# Shaping a minibinder against an Alcanivorax DUF4124 protein

The target was a DUF4124 domain-containing protein from Alcanivorax.

Target sequence: MIRLIICTLLMASATMARAGDCYYYWTHQCVEVIDASQRQLQQNILISPSINYLQSDGQSCEAAAEARQQPLMERVLSAFNERAQKIRACDAPLASVTLRVFDSPRKATWYFDRTIRPSENKNVVTVDNLPPL

Starting binder: MKLRKLMKNNGFSKEFIDEFDDIFDDAEREFKKLVDKGKDEEAMEFLDKTQTALEKLIIRYVSEYTFFTPKGLKVLNEIIYKELDKFFDLIN

A model of the two together, with the target as the first chain:
Amino acid sequence: MIRLIICTLLMASATMARAGDCYYYWTHQCVEVIDASQRQLQQNILISPSINYLQSDGQSCEAAAEARQQPLMERVLSAFNERAQKIRACDAPLASVTLRVFDSPRKATWYFDRTIRPSENKNVVTVDNLPPL
Amino acid sequence: MKLRKLMKNNGFSKEFIDEFDDIFDDAEREFKKLVDKGKDEEAMEFLDKTQTALEKLIIRYVSEYTFFTPKGLKVLNEIIYKELDKFFDLIN
Repeated sequence: MIRLIICTLLMASATMARAGDCYYYWTHQCVEVIDASQRQLQQNILISPSINYLQSDGQSCEAAAEARQQPLMERVLSAFNERAQKIRACDAPLASVTLRVFDSPRKATWYFDRTIRPSENKNVVTVDNLPPL
Repeated sequence: MKLRKLMKNNGFSKEFIDEFDDIFDDAEREFKKLVDKGKDEEAMEFLDKTQTALEKLIIRYVSEYTFFTPKGLKVLNEIIYKELDKFFDLIN
């Protein structure tokens, strides 16, 4: 009886802790065509400085992020637009910014690393002062 | 099927769509083969090659302005993310 109760409590606690771990970042991409006849383009990526964490508090990561992003959208857009104007990239004002959300750190890391990976026709710029979810 | 119609409706050419589908068909086949052999890290490396192939495909079609609009890029990114996500469902 006591061993079963202790095991049940420990399993429930561990399950809720892992089920609550969510990883996210904000990003926006635009492409400038430099010379279409010579296949010259510039990809501009504005992105969070790093992968961020949130606790979903018993919800799925998608549901938690969706609920929390709505009140922040104006602030996030303002931060992205300020950065886009400073680097003279993307046609400001931006209509939207994408929130990428994952319940797997492996998946989040894979997508984030591929997004920021250097490339000849790719300009990656971080956006500071983003509110947490 | 719904994916091809969505791409056509957003200005992607048949040639682009066919090459896009071929890249993911090859990736699905090779990724599953490697995962079935217990070679998960090699499967993830193949997924990196798939991402590189997609980037080269996009550059090759840059002269077709119809899918380099904000809407077209959003649709393309959503499709790519959806297709790439399927591979993560194949590993534990």

All structures and binding effects were computed, with a model scoring each interface, rather than measured.

## Around the target's W110 and Y111

The first trial put L47I/Y81I into the starting binder, and predicted binding was far weaker. L47 had rested against target W110, and Y81 against target R100 and Y111. The model could not place the variant reliably. Isoleucine branches close to the backbone and has no ring, so it may have fitted either site poorly. The starting binder remained the template, the best design so far and the basis for the next trial.

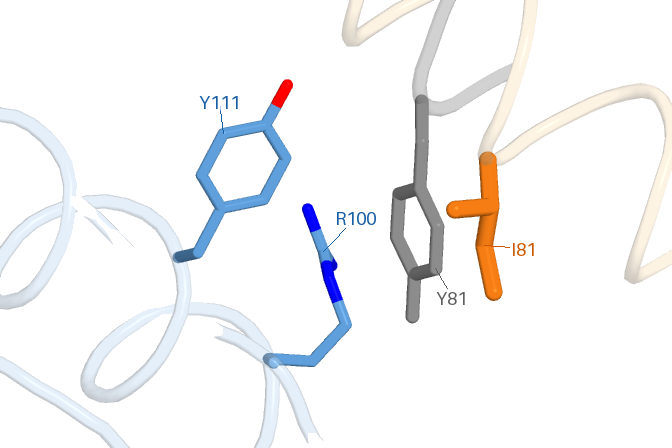
Y81I beside target R100 and Y111, with the old side chain gray, the new one orange and target residues blue. The close-ups each come from a single predicted structure, whose polar contacts are dashed; only those that persist from model to model count as bonds in the text.

L47I/T52K/S63G scored far below the template. The binder adopted a different pose, with I47 against target Y111 instead of W110. Position 52 had no lasting contact before or after, and G63 lost serine's faint touch on target A36. This second loss cast suspicion on L47I, although glycine could also have loosened the binder's third helix.

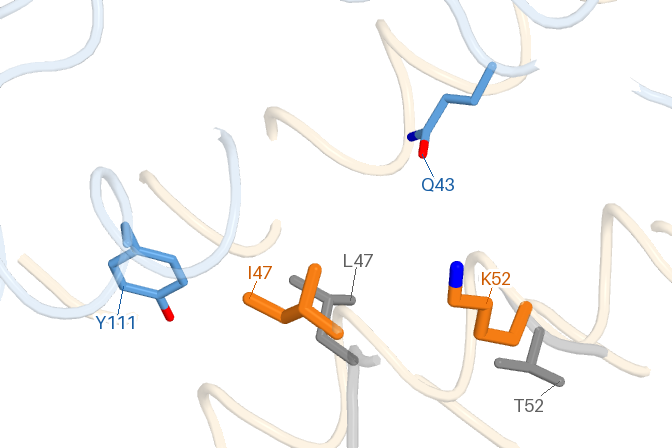
L47I/T52K with target Q43 and Y111, the old binder overlaid on the new pose.

With S63K/D85S/N92D, predicted affinity was about unchanged. S85 kept a backbone hydrogen bond to target Y111 and added a bond to target K107. K63 only grazed target R39 and Q40, and D92 found no steady partner. The pose shifted, bringing binder E78 to target R100 but costing contacts at binder V62 and Y65. The mutations were not kept.

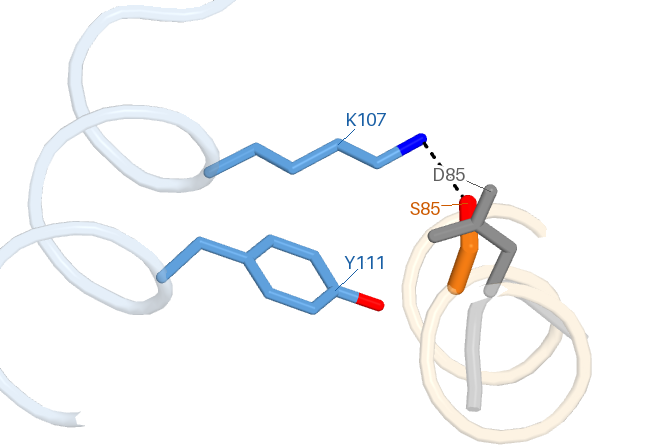
D85S with target K107 and Y111.

L47K/S63N/L84Y sent computed binding sharply down, leaving no trustworthy pose. Both leucines had lain against target W110, with L84 also reaching Y111, while S63 had hardly been involved. A charge at 47 or a bulky ring at 84 plausibly disrupted this hydrophobic patch.

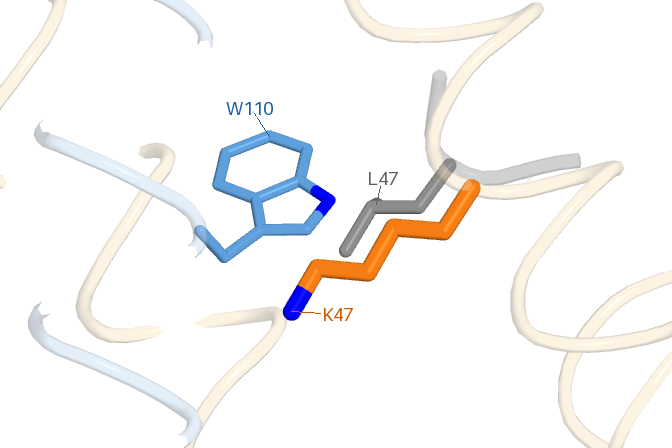
L47K beside target W110, with the variant overlaid on the earlier pose.

P70Q/Y81F/D85S scored above the template and replaced it. F81 retained tyrosine's contacts with target R100 and Y111 and also reached F102, a nonpolar neighbor that may suit a ring without a hydroxyl. S85 kept only the backbone bond to target Y111, and Q70 brushed target V31. Binder Q51 and E78 gained target W110 and R100, respectively, although binder D48 and V62 lost some contacts. No single mutation could be credited.

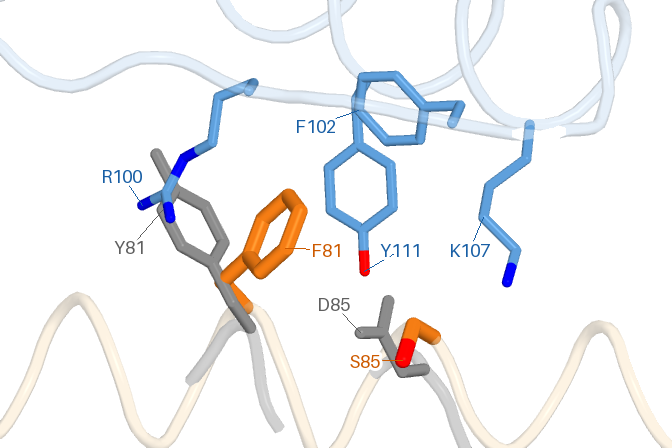
Y81F/D85S among target R100, F102, K107 and Y111.

For L47K/N77L/F88L, predicted affinity was far lower, and the binder's placement became uncertain. Leucine could not reproduce N77's side-chain hydrogen bond to target Q29, and it offered less surface than F88 had laid against target K107 and W110. L47K again put a charge at a hydrophobic contact.

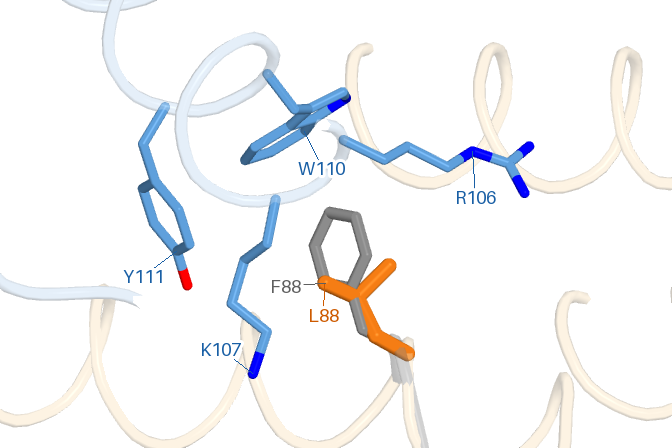
F88L near target R106, K107, W110 and Y111, with the variant overlaid on the earlier pose.

## Between the target's helix and its strands

Q51S/I59M/N77M scored level with the template and was set aside. S51 still touched target W110 but no longer reached R114, and M59 took over isoleucine's contact with target L41. M77 exchanged the hydrogen bond to target Q29 for glancing contacts, which suggested that this bond was dispensable.

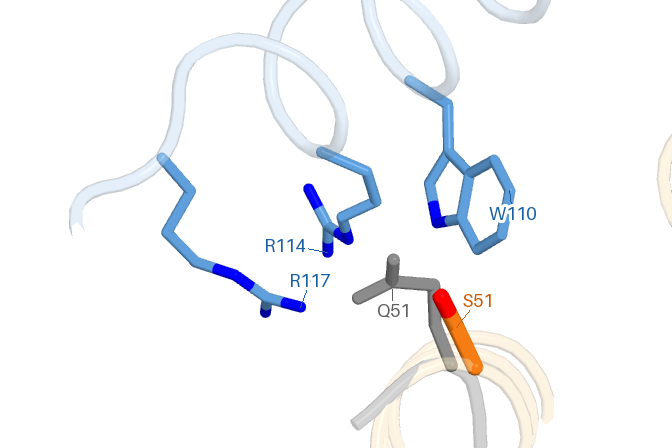
Q51S with target W110, R114 and R117.

L73M/F81Y/S85E was inferior by the score. M73 still met target V31, Y81 had the same partners as F81, and E85 even formed a salt bridge with target K107. Binder Q51 came away from target W110, but the contacts did not clearly explain the decline.

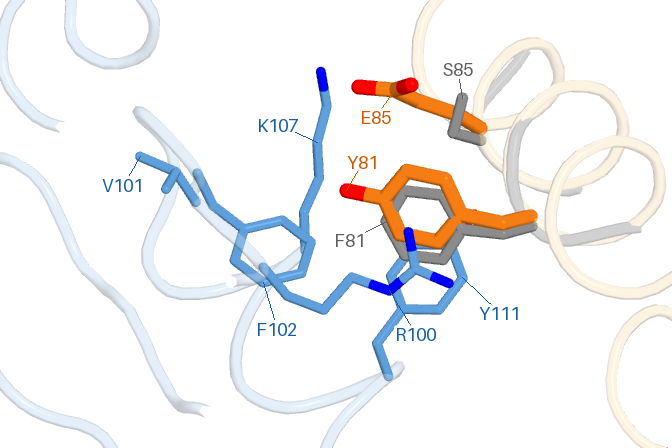
F81Y/S85E with target R100, F102, K107 and Y111, the old binder overlaid on the new pose.

After D48N/F81D/F88M, predicted binding was much weaker, with no dependable pose. N48 lacked the charge that had paired D48 with target R114 and R117, and two interface rings were removed at once. A small, charged aspartate seemed an especially poor match for the site beside target F102 and Y111, though its effect was not isolated.

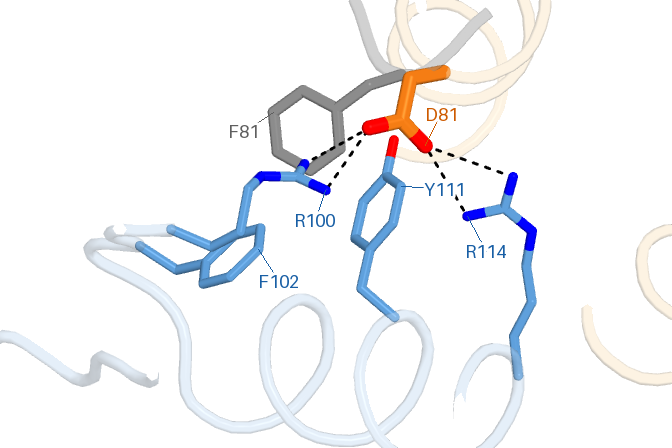
F81D among target R100, F102, Y111 and R114.

Q51S/E64Y raised predicted affinity and became the template. E64 had formed a salt bridge with target R39; Y64 lay against that arginine and hydrogen-bonded to it, a pairing that suits a ring bearing a hydroxyl. S51 stayed on target W110 and gave up R114, against which binder D48 now settled. Q51S had already appeared in a neutral trial, hinting at a role for E64Y without proving it.

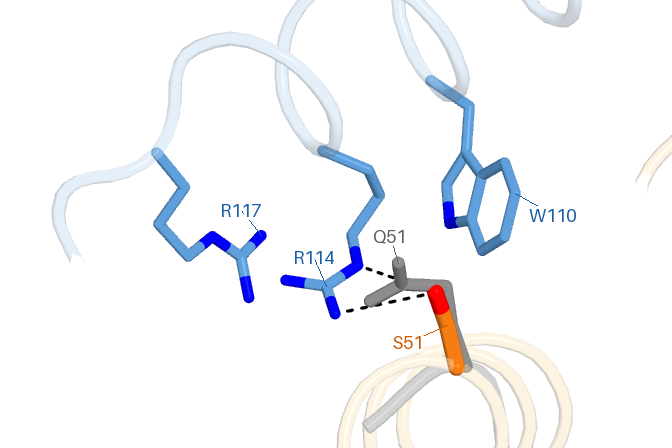
Q51S beside target W110, R114 and R117.

## The aromatic patch and its polar surroundings

Computed binding went far down with Y64W/K74L/I91E, and the model found no convincing arrangement. The mutations removed the tyrosine at target R39 and the lysine that hydrogen-bonded to target S96, while I91 had only skimmed target R106. Any of the three could have been responsible.

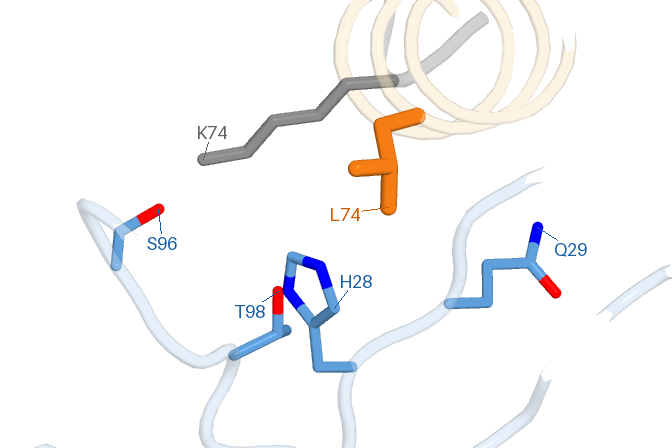
K74L near target H28, Q29, S96 and T98, with the variant overlaid on the earlier pose.

D48E/E55L/L84F was far inferior by the score and could not be positioned with confidence. E48 kept the charge that had faced target R114 and R117, on a longer arm, whereas L55 could not retain the salt bridge to target K122. F84 may have been too bulky for leucine's place against target W110 and Y111.

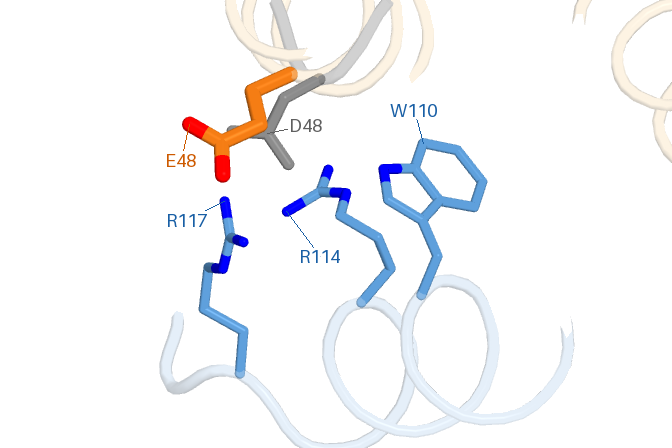
D48E near target W110, R114 and R117, with the variant overlaid on the earlier pose.

T52D/N92D made little difference to predicted binding, and the template stayed. Neither position had held a steady contact. D52 now formed salt bridges with target R114 and R117, and D92 grazed target R106. However, binder D48 lost target R117 and binder E55 lost target K122, so the new bridges apparently just replaced old ones.

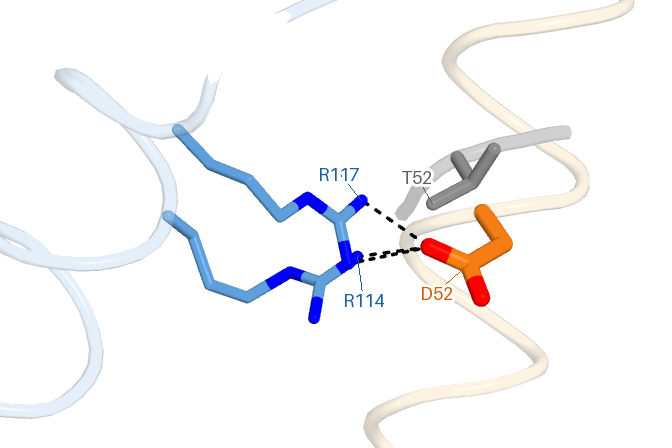
T52D with target R114 and R117.

K74D/N77M/F81H scored about even with the template and was not adopted. H81 preserved phenylalanine's contacts with target R100, F102 and Y111, suggesting that another flat ring could serve. D74 and M77 gave up the hydrogen bonds to target S96 and Q29, so neither bond appeared essential.

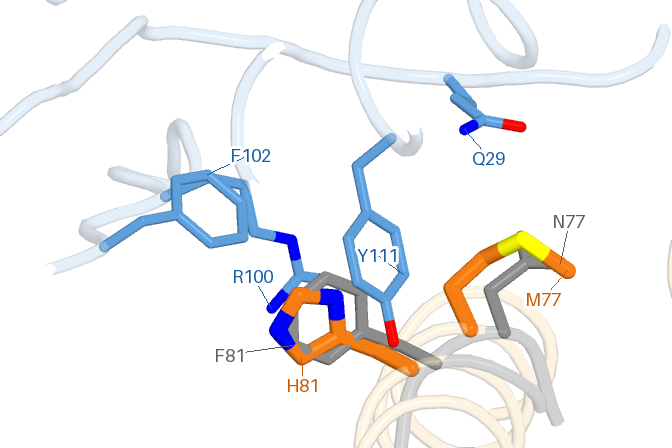
F81H/N77M with target Q29, R100, F102 and Y111.

With K74T/F81I, predicted affinity was much lower. T74 lost hold of target S96, while I81 touched target R100 and Y111 but missed F102. The bridge from binder E55 to target K122 also disappeared. Since the previous trial had tolerated losing the S96 bond, the missing ring at 81 was the likelier cause.

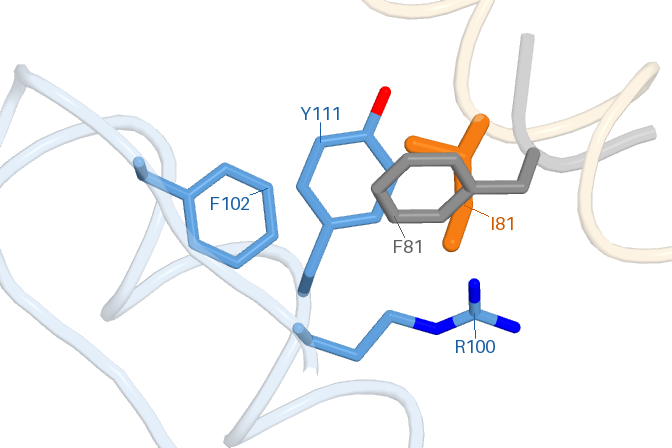
F81I beside target R100, F102 and Y111.

L84V/F88H scored far below the template, even though both positions kept their partners: target W110 and Y111 for V84, and target K107 and W110 for H88. Elsewhere, binder S51 left target W110 and binder E55 left target K122. A shorter side chain and a more polar ring may have covered the same patch less effectively.

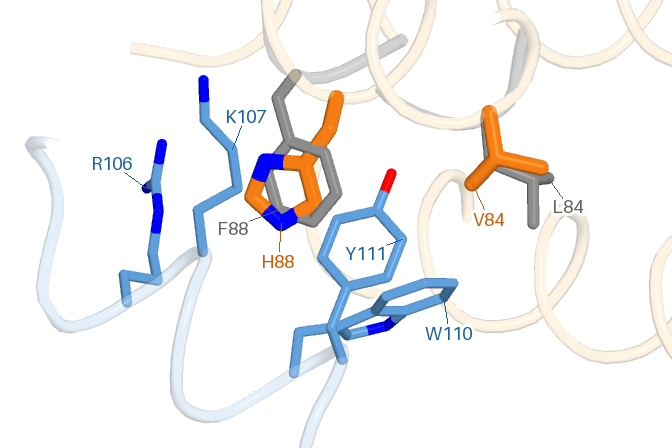
F88H/L84V with target R106, K107, W110 and Y111.

Y64D/F81M/L84S made predicted binding far weaker. Despite its complementary charge, D64 did not hold on to target R39. M81 reached all of phenylalanine's partners, but without a flat face. S84 hydrogen-bonded to target Y111 and lost W110, probably a poor exchange for leucine's hydrophobic contact.

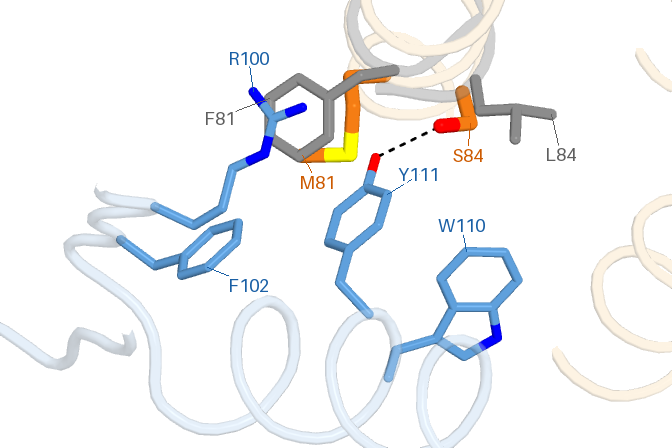
F81M/L84S among target R100, F102, W110 and Y111.

## The edges near target R39 and R106

D40E/V62L/T66L was superior by the score and became the template. Neither D40 nor T66 had made a steady contact, but the longer E40 formed a salt bridge with target R106, and L66, in a binder loop, rested on target A36. L62 kept valine's contact with target L41 and extended to V31. Extra reach with matching chemistry plausibly helped, though the three contributions could not be separated.

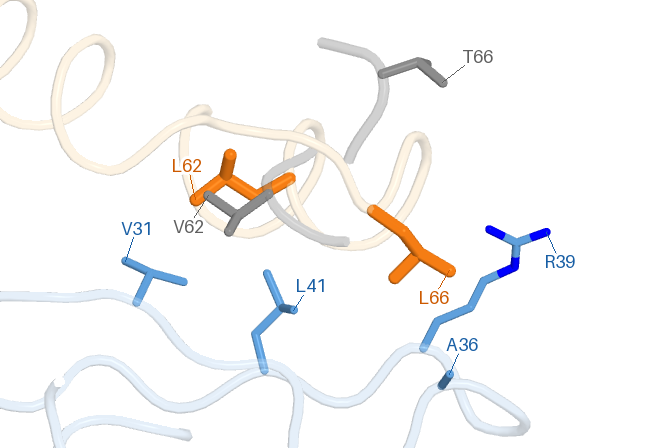
V62L/T66L with target V31, A36, R39 and L41.

D48N/S63K left computed binding about where it was and was not kept. K63 retained serine's backbone bond to target R39 and added contact with target L41, a salt bridge to E120 and a hydrogen bond to N121. N48 traded the salt bridges to target R114 and R117 for hydrogen bonds to W110 and R114, and binder L84 slipped off target Y111. The gains and losses may have cancelled.

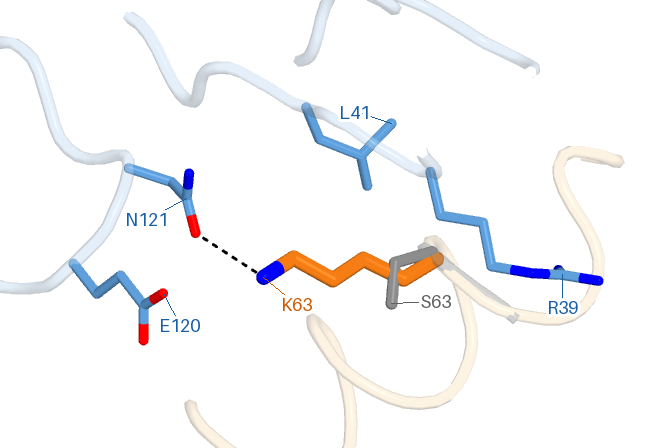
S63K among target R39, L41, E120 and N121.

## What the interface asks of a binder

The best design came from the D40E/V62L/T66L trial and also carried P70Q/Y81F/D85S and Q51S/E64Y. Its predicted affinity was far higher than the starting binder's, and its interface was modelled with confidence.

Final binder: MKLRKLMKNNGFSKEFIDEFDDIFDDAEREFKKLVDKGKEEEAMEFLDKTSTALEKLIIRYLSYYLFFTQKGLKVLNEIIFKELSKFFDLIN

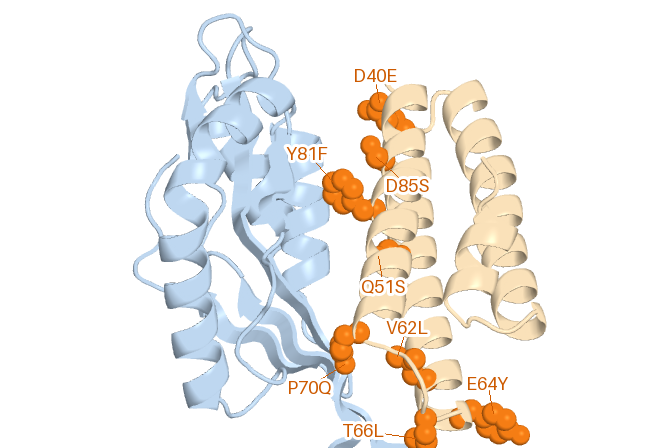
The final complex, with the target pale blue, the binder pale orange and side chains that differ from the start as orange spheres.

The predictions favored a hydrophobic face over target W110 and Y111, built from binder M44, L47, L84 and F88. Every trial that altered 47, 84 or 88 scored far lower, though always with other mutations present. At binder position 81, they favored a flat ring against target R100, F102 and Y111. Phenylalanine featured in the best design and histidine was tolerated, while isoleucine, methionine and aspartate appeared only in large losses.

Around that center, the favored design set acids against the target's basic residues: E40 at R106, D48 at R114 and R117, E55 at K122 and E78 at R100. It had small serines at 51 and 85, tyrosine at 64 beside target R39, and leucines at 62, 66 and 73 over the target's V31, A36 and L41. Binder positions 74 and 77 seemed more forgiving.

The predictions argued against shrinking, enlarging or charging the central leucines, and against removing the rings at 81 and 88. They also gave no assurance that an extra salt bridge would help, particularly when another contact was lost. They favored keeping the hydrophobic center intact while extending well-matched side chains at its edges.